# Substitutions in a minibinder against prefoldin subunit 6

The target is prefoldin subunit 6 from Basidiomycota.

Target sequence: MDMASAQKKLATLSNDYQTLQAELQKQVEIRQRLDAQLSENDQVKKEFAKLKPENQVYKLIGPALVKQDQAEAKANVEKRIEFINNEVTRVEDKLKELSKKMEAKRNEIVELQTKAQAQLGPQAGGGQPGPAPTAVST

Starting minibinder: GSVEKKVVFKKDGKEIHVELALERGDDGSRRLRARVRTSGENPIELSLKGILSDPDGIFFTVASDRDDEDEVEEILAEIAELILEILAQ

The two are predicted to dock like this:
């Protein structure tokens, strides 16, 4: 493999890595939004658990407060929490998939960089090496 | 911060006293509390607690000191615009 071919492959792999990283960041932002939604609905659930049978629940719809059946309102909050938790599971699975793909791509980049450096010999590597992504630890 | 509003208005020959408070929680959520009292021969007191629930908007739990569902709903209709005004702050 000549130098020009190695540089072209490194550029392609680096672009692929950056694309995966951007998608990962989008999924992290979605995950954070789902956490906020879950926290808000958990607060509603906690307030509904404090309700006495004589208490009433209303929802503000436009300029009107519309009566809600207490049992139905409680059930709807529970369904919403379940839906949000299912979305969290989907996003967490996507994050795991993206993390695996990014690790594989990082290893390909390091391997190609190592091969290119070894083919150039000790003095051919003047200047700084190309960027290599740092492994993320938990 | 918190925003407070006190309003008195008349309906059917009685006064309706409304106290509204809108406050922000530590998590950035907005919570509304309202206390409504009527004057006259058969006074009623309502306590409302409103909690934002995205995307459903805001829910109110309502506690009344009297068992008069029709009057409670009439009062709620009167204060709905006040609630919208304070939420627009």
């Amino acid at each position: 493999m000549d130098m020009a071919s190695a540089q072209k492959k490194l550029a392609t792999l680096s672009n692929d890595y950056q694309t995966l990283q951007a998608e990962l960041q989008k999924q992290v932002e979605i995950r954070q939004r789902l956490d906020a939604q879950l926290s808000e609905n958990d607060q509603v659930k906690k307030e509904f658990a404090k309700l006495k049978p004589e208490n009433q629940v209303y929802k503000l719809i436009g300029p009107a407060l519309v009566k809600q059946d207490q049992a139905e309102a409680k059930a709807n909050v529970e369904k919403r929490i379940e839906f949000i938790n299912n979305e969290v599971t989907r996003v967490e699975d996507k994050l795991k998939e993206l993390s695996k793909k990014m690790e594989a791509k990082r290893n390909e980049i390091v391997e190609l960089q190592t091969k290119a450096q070894a083919q150039l010999g000790p003095q051919a590597g003047g200047g700084q090496p190309g960027p290599a992504p740092t492994a993320v630890s938990t | 911060g918190s925003v407070e509003k006190k309003v008195v208005f008349k309906k059917d020959g009685k006064e309706i006293h409304v106290e509204l408070a809108l406050e922000r929680g530590d998590d950035g959520s907005r919570r509304l509390r309202a206390r409504v009292r009527t004057s006259g021969e058969n006074p009623i007191e309502l306590s409302l607690k409103g909690i934002l629930s995205d995307p459903d908007g805001i829910f109110f739990t309502v506690a009344s000191d009297r068992d008069d569902e029709d009057e409670v709903e009439e009062i709620l209709a009167e204060i709905a615009e006040l609630i919208l005004e304070i939420l627009a702050q």

All structures and binding changes here are computed by a prediction model, and none is measured.

## Design 1

Problem: Does the S29R/F59Y/T61V variant hold the target more tightly than the starting binder?

Solution: Seemingly yes; its predicted grip tightens. On the binder strand that pairs with the target, Y59 keeps phenylalanine's contacts with target F48 and K59, while V61 stays against target L51 and trades F48 for N55. Binder R29 reaches target E40, where serine had no steady partner. Any of the three could be responsible, and together they become the working design.

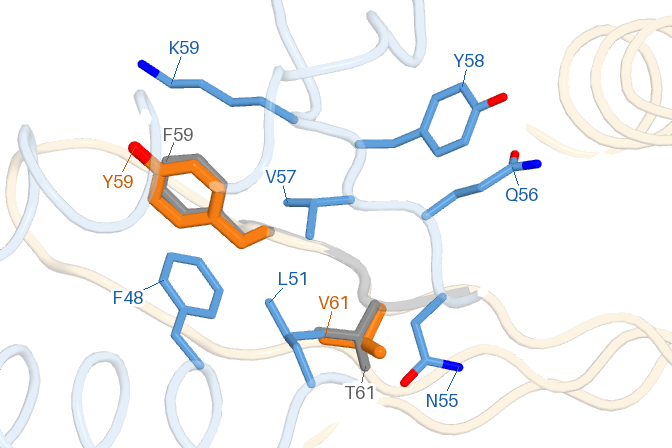
F59Y/T61V near target F48, L51, N55 and K59, with old side chains gray, new ones orange and target residues blue. Here and below, any dashes link polar atoms that lie close in one sampled model; only those that persist from model to model count as bonds in the text.

## Design 2

Problem: Does S53K/V62S/A63L retain less affinity than the working design?

Solution: Yes, it is predicted to retain far less. Binder S62 preserves the backbone hydrogen bond to target Q56 but loses valine's packing against Y58, suggesting that strand pairing needs side-chain support. In the binder loop, K53 gives up serine's hydrogen bond to target N41. Binder L63, like alanine, only grazes target N55.

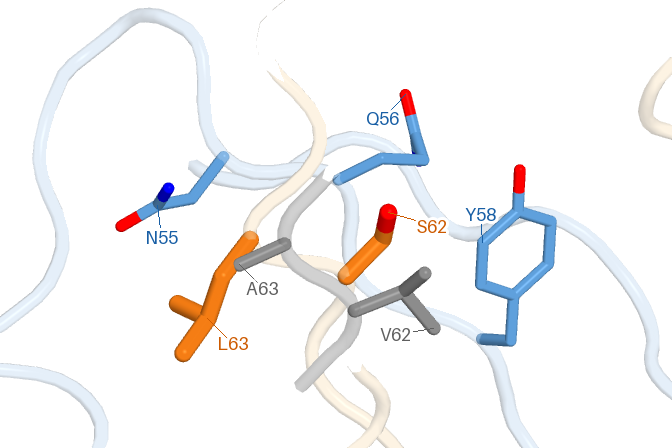
V62S/A63L beside target N55, Q56 and Y58.

## Design 3

Problem: Is Y59F/L76Q a gain, a loss or a wash?

Solution: A large predicted loss. Back as phenylalanine, binder residue 59 no longer rests against target F48. On the binder helix, Q76 hydrogen-bonds to the backbone of target L65 but loses leucine's contact with Y58. A polar amide may be a poor cover for that hydrophobic pair, though either substitution could explain the drop.

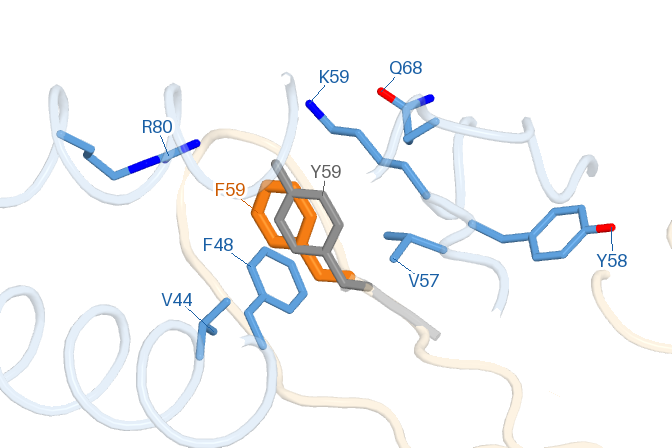
Y59F among target V44, F48, Y58 and K59.

## Design 4

Problem: If we make P55F/F60Y, do we lose affinity?

Solution: Yes, modelled affinity falls. Binder F55 extends proline's contact with target R80 to F83 and I84, and binder Y60 adds target L60 to its packing against L65. However, binder S53 and D54 lose their hydrogen bonds to target N41. The extra packing may come at the expense of the loop's fit.

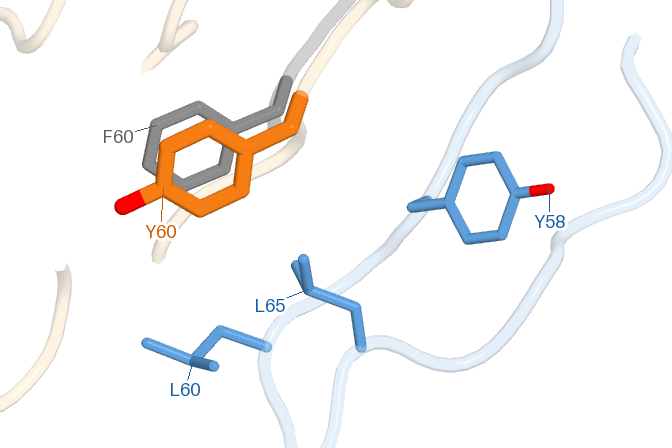
F60Y beside target Y58, L60 and L65.

## Design 5

Problem: Would ordering G57N/E73D give us a better binder?

Solution: Yes, a better binder is predicted. In the binder loop, N57 lightly brushes target N41, V44, K59 and R80, where glycine made no lasting contact. The shorter D73 on the binder helix keeps both its hydrogen bond and its packing with target Y58. Binder I51, I58 and Y59 gain contacts with target F48, L60 and V44 respectively, suggesting a closer fit. Both substitutions join the working design.

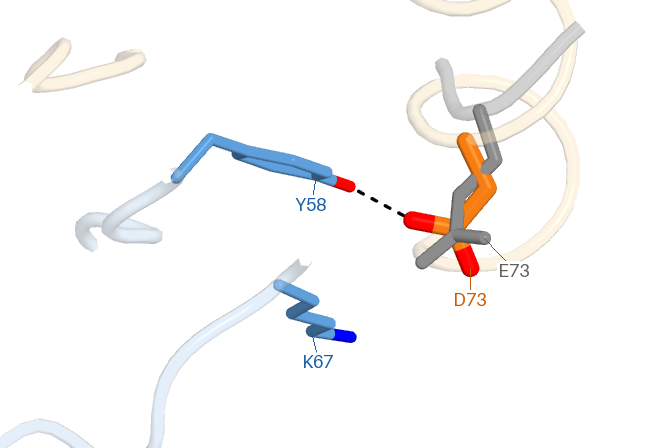
E73D beside target Y58 and K67.

## Design 6

Problem: Does D54E/L76A/E81R grip the target more tightly?

Solution: Seemingly not; its modelled grip loosens greatly. Binder A76 still meets target L65 but no longer reaches Y58, and binder D73 and L84 also lose packing. Alanine probably leaves this side of the helix underfilled. Binder E54 gains a hydrogen bond to target Q37, while position 81 has no steady target partner before or after.

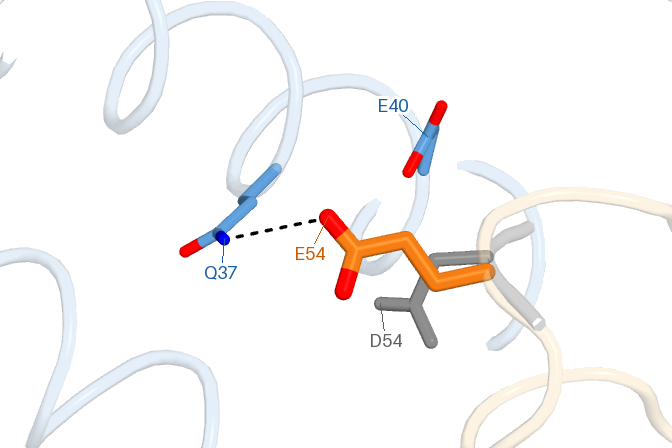
D54E near target Q37 and E40.

## Design 7

Problem: Does Y59I/F60Y keep less affinity than the working design?

Solution: Yes, much less is expected. Binder Y59 spans target V44, F48 and K59, whereas isoleucine reaches only F48. Binder Y60 again adds target L60, but binder V72 and D73 stop packing against target Y58. A compact, branched side chain may be unable to replace the ring at 59, although F60Y could share the blame.

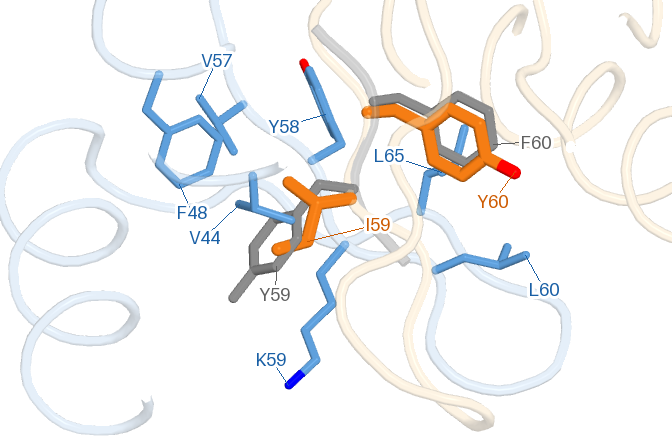
Y59I/F60Y among target V44, F48, K59, L60 and L65.

## Design 8

Problem: A quick check on R29M/E69I/D73V: gain, loss or wash?

Solution: A large computed loss. Each substitution removes a polar interaction. Binder M29 loses arginine's hydrogen bond to target S39, I69 loses the salt bridge to target K67, and V73 loses the hydrogen bond and most of the contact with target Y58. These sites seem to need polar groups that hydrophobic side chains cannot supply.

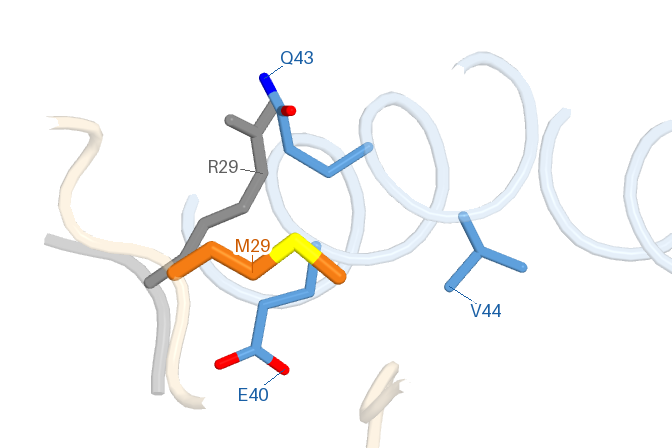
R29M near target E40, Q43 and V44, with the old binder laid onto the new pose.

## Design 9

Problem: Do we give up affinity by making I58T/Y59I?

Solution: Yes, predicted affinity falls sharply. Binder T58 keeps its backbone hydrogen bond with target L60, but the smaller, more polar side chain no longer packs against that leucine. Binder I59 again holds target F48 while losing V44 and K59. The strands remain paired, so thinner side-chain packing is the likely cost.

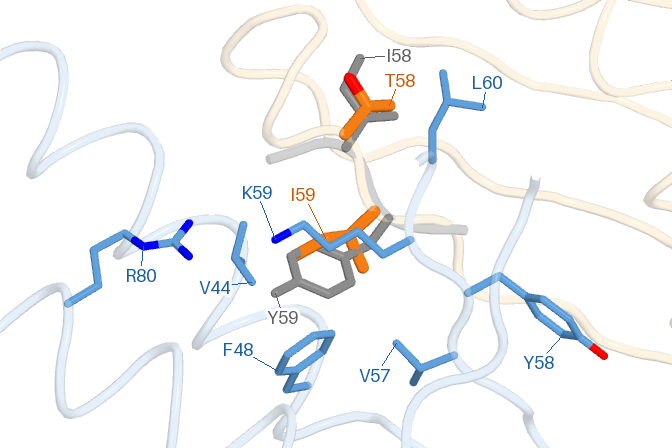
I58T/Y59I near target V44, F48, K59 and L60.

## Design 10

Problem: Would E69N/L76K/L84I be a better binder to order than the working design?

Solution: No, it is predicted to be far worse. Neutral binder N69 loses the salt bridge to target K67, although binder D68 picks one up. Binder K76 hydrogen-bonds to target Q56 and Y58 but leaves L65, so a charge may be a poor exchange for leucine here. Binder I84 preserves the contacts with target L60 and P63.

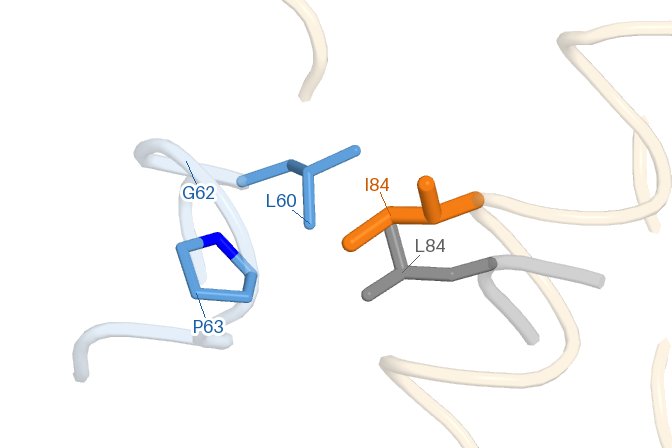
L84I beside target L60, G62 and P63.

## Design 11

Problem: Does D56E/L76S hold on to the target more tightly?

Solution: Seemingly not; the predicted hold is far weaker. In the working design, binder D56 only skims target K59, while binder L76 lies against target Y58 and L65. The variant cannot be placed reliably, so its contacts offer no explanation. Small, polar serine would plausibly fail to replace leucine's packing.

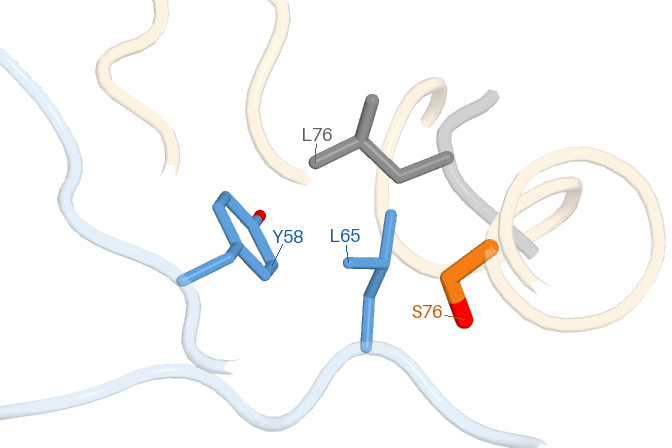
L76S with target Y58 and L65.

## Design 12

Problem: Does I58V/Y59E retain less affinity than the working design?

Solution: Yes, it is computed to retain less. Binder V58 keeps both the backbone bond and the packing with target L60. Binder E59 loses target V44 but still lies along F48 and K59, and forms a salt bridge with R80. These contacts may explain why the drop is milder than with I58T/Y59I.

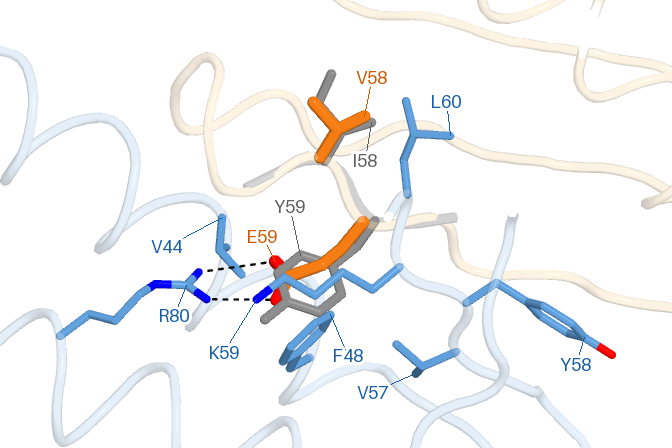
I58V/Y59E among target F48, K59, L60 and R80.

## Design 13

Problem: Does I51T/D73E come out as a gain, a loss or a wash?

Solution: A predicted loss. Binder I51 covers V44, E47 and F48 on a target helix, whereas threonine makes only glancing contact with target E40 and V44. Restoring binder E73 keeps the hydrogen bond and packing with target Y58. The contacts point to lost hydrophobic bulk at 51, though the two effects are not separated.

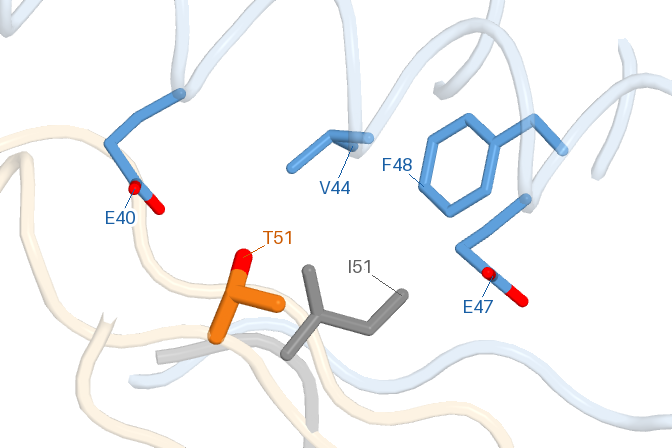
I51T facing target E40, V44, E47 and F48.

## Design 14

Problem: If we make R29P/V61L, does affinity fall?

Solution: Yes, it falls steeply in the prediction. Binder P29 touches target E40 but loses the hydrogen bond to S39, and proline, lacking a backbone NH, may disturb its own strand. Binder L61 keeps target L51 and trades N55 for F48. Binder I51 and Y59 lose target F48 and V44 respectively, perhaps because the larger leucine crowds that patch.

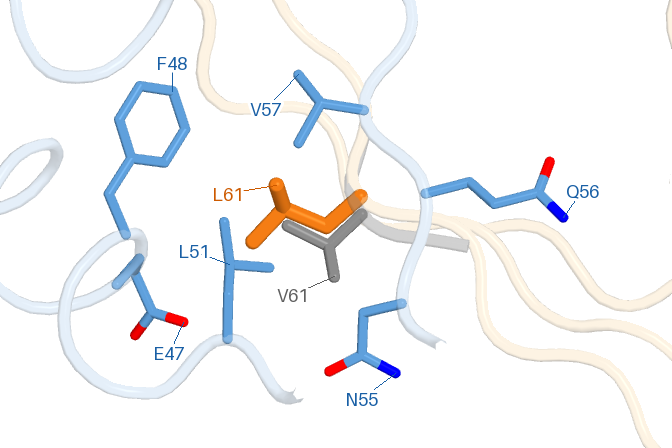
V61L near target F48, L51 and N55.

## Design 15

Problem: Would ordering S53D/A63E give us a better binder than we have now?

Solution: Yes, it is expected to bind better. Binder D53 rests against target Q43, where serine met E40. Binder E63 turns alanine's faint contact with target N55 into a hydrogen bond, plausibly through its longer reach and polar tip. Binder Y59 also gains a hydrogen bond to target R80, while binder R29 loses its bond to target S39. Both substitutions enter the working design, with the credit undivided.

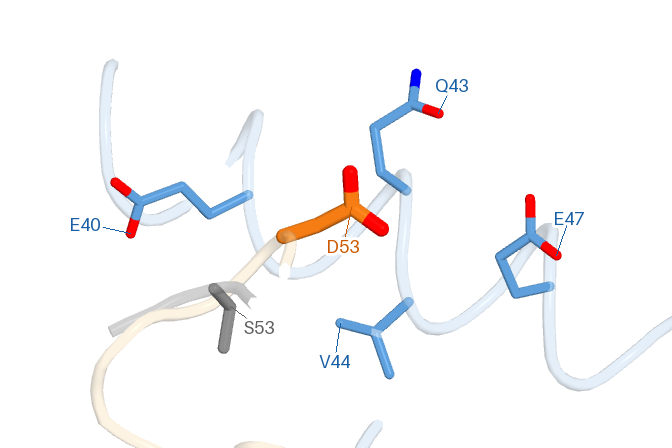
S53D near target E40, Q43, V44 and E47.

## Design 16

Problem: Does P55R/N57Y tighten the hold on the target?

Solution: Seemingly not; the computed hold weakens greatly. Binder N57 now hydrogen-bonds to target K59 and packs against K59 and R80, and tyrosine keeps only the R80 contact. Binder R55 finds no steady partner, where proline grazed target E40. Binder D53, D54 and Y59 lose their links to target Q43, N41 and R80 respectively, suggesting that the loop's shape is disturbed.

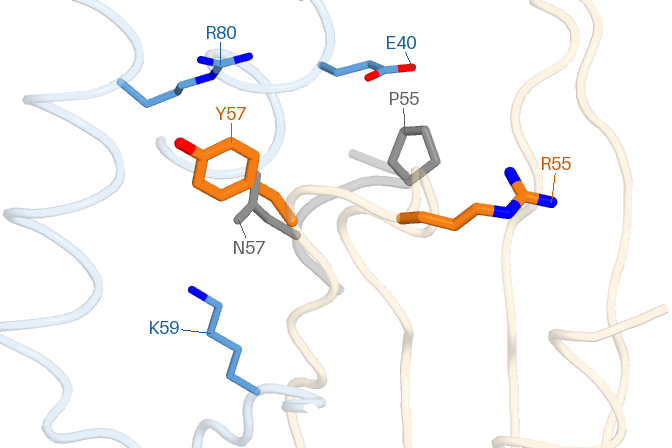
P55R/N57Y near target E40, K59 and R80.

## Design 17

Problem: Is Y59W/D73E left with less affinity than the working design?

Solution: Yes, far less is predicted. Binder W59 keeps tyrosine's packing and adds target V57, Q68 and A73, but loses the hydrogen bond to R80. Binder E73 touches target Y58 without bonding to it, and binder D54 and N57 lose hydrogen bonds to target N41 and K59. Broader packing apparently cannot repay these polar losses.

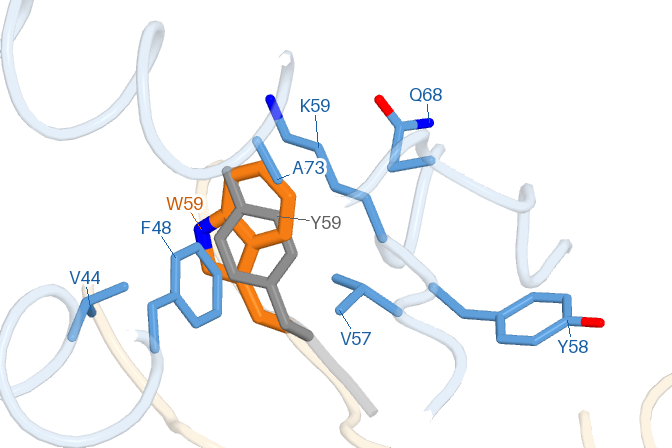
Y59W among target V44, F48, V57, K59, Q68 and A73.

## What this target wants from a binder

Design 15 is the best overall and is predicted to bind far better than the start. It carries S29R/S53D/G57N/F59Y/T61V/A63E/E73D.

Final sequence: GSVEKKVVFKKDGKEIHVELALERGDDGRRRLRARVRTSGENPIELSLKGILDDPDNIYFVVESDRDDEDEVDEILAEIAELILEILAQ

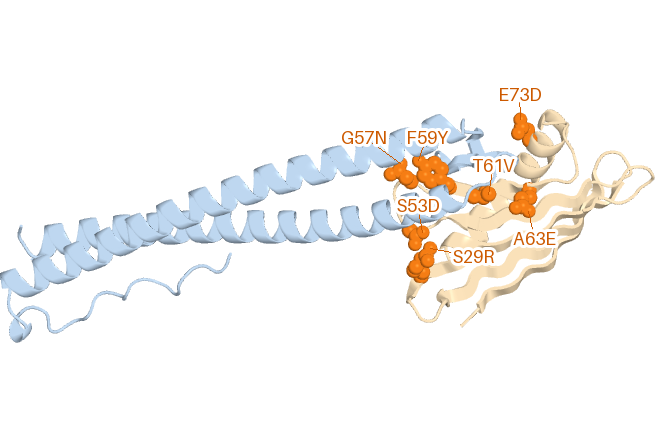
The whole final complex, with the target pale blue, the binder pale orange and side chains that differ from the start as orange spheres.

The predictions favor a binder strand whose I58, F60 and V62 form backbone hydrogen bonds with target L60, Y58 and Q56, while their hydrophobic side chains cover target L60, L65 and Y58. On the strand's other face, they favor tyrosine at 59, which packs against target V44, F48 and K59 and hydrogen-bonds to R80, and a compact valine at 61 against target L51.

Hydrophobic bulk is favored on either side: binder I51 against target V44 and F48, binder L76 against target Y58 and L65, and binder L84 against target L60 and P63. Around this core, the preferred side chains are polar. Binder K49, D54 and E69 form salt bridges with target E47, R80 and K67, binder N57, E63 and D73 hydrogen-bond to target K59, N55 and Y58, and binder D53 meets target Q43.

The predictions disfavor small or polar replacements for binder I51, I58, V62 and L76, hydrophobic replacements for the acids at 69 and 73, bulky residues at loop positions 55 and 57, and every tested replacement for Y59. Because substitutions always come in groups here, each single-position preference remains an inference.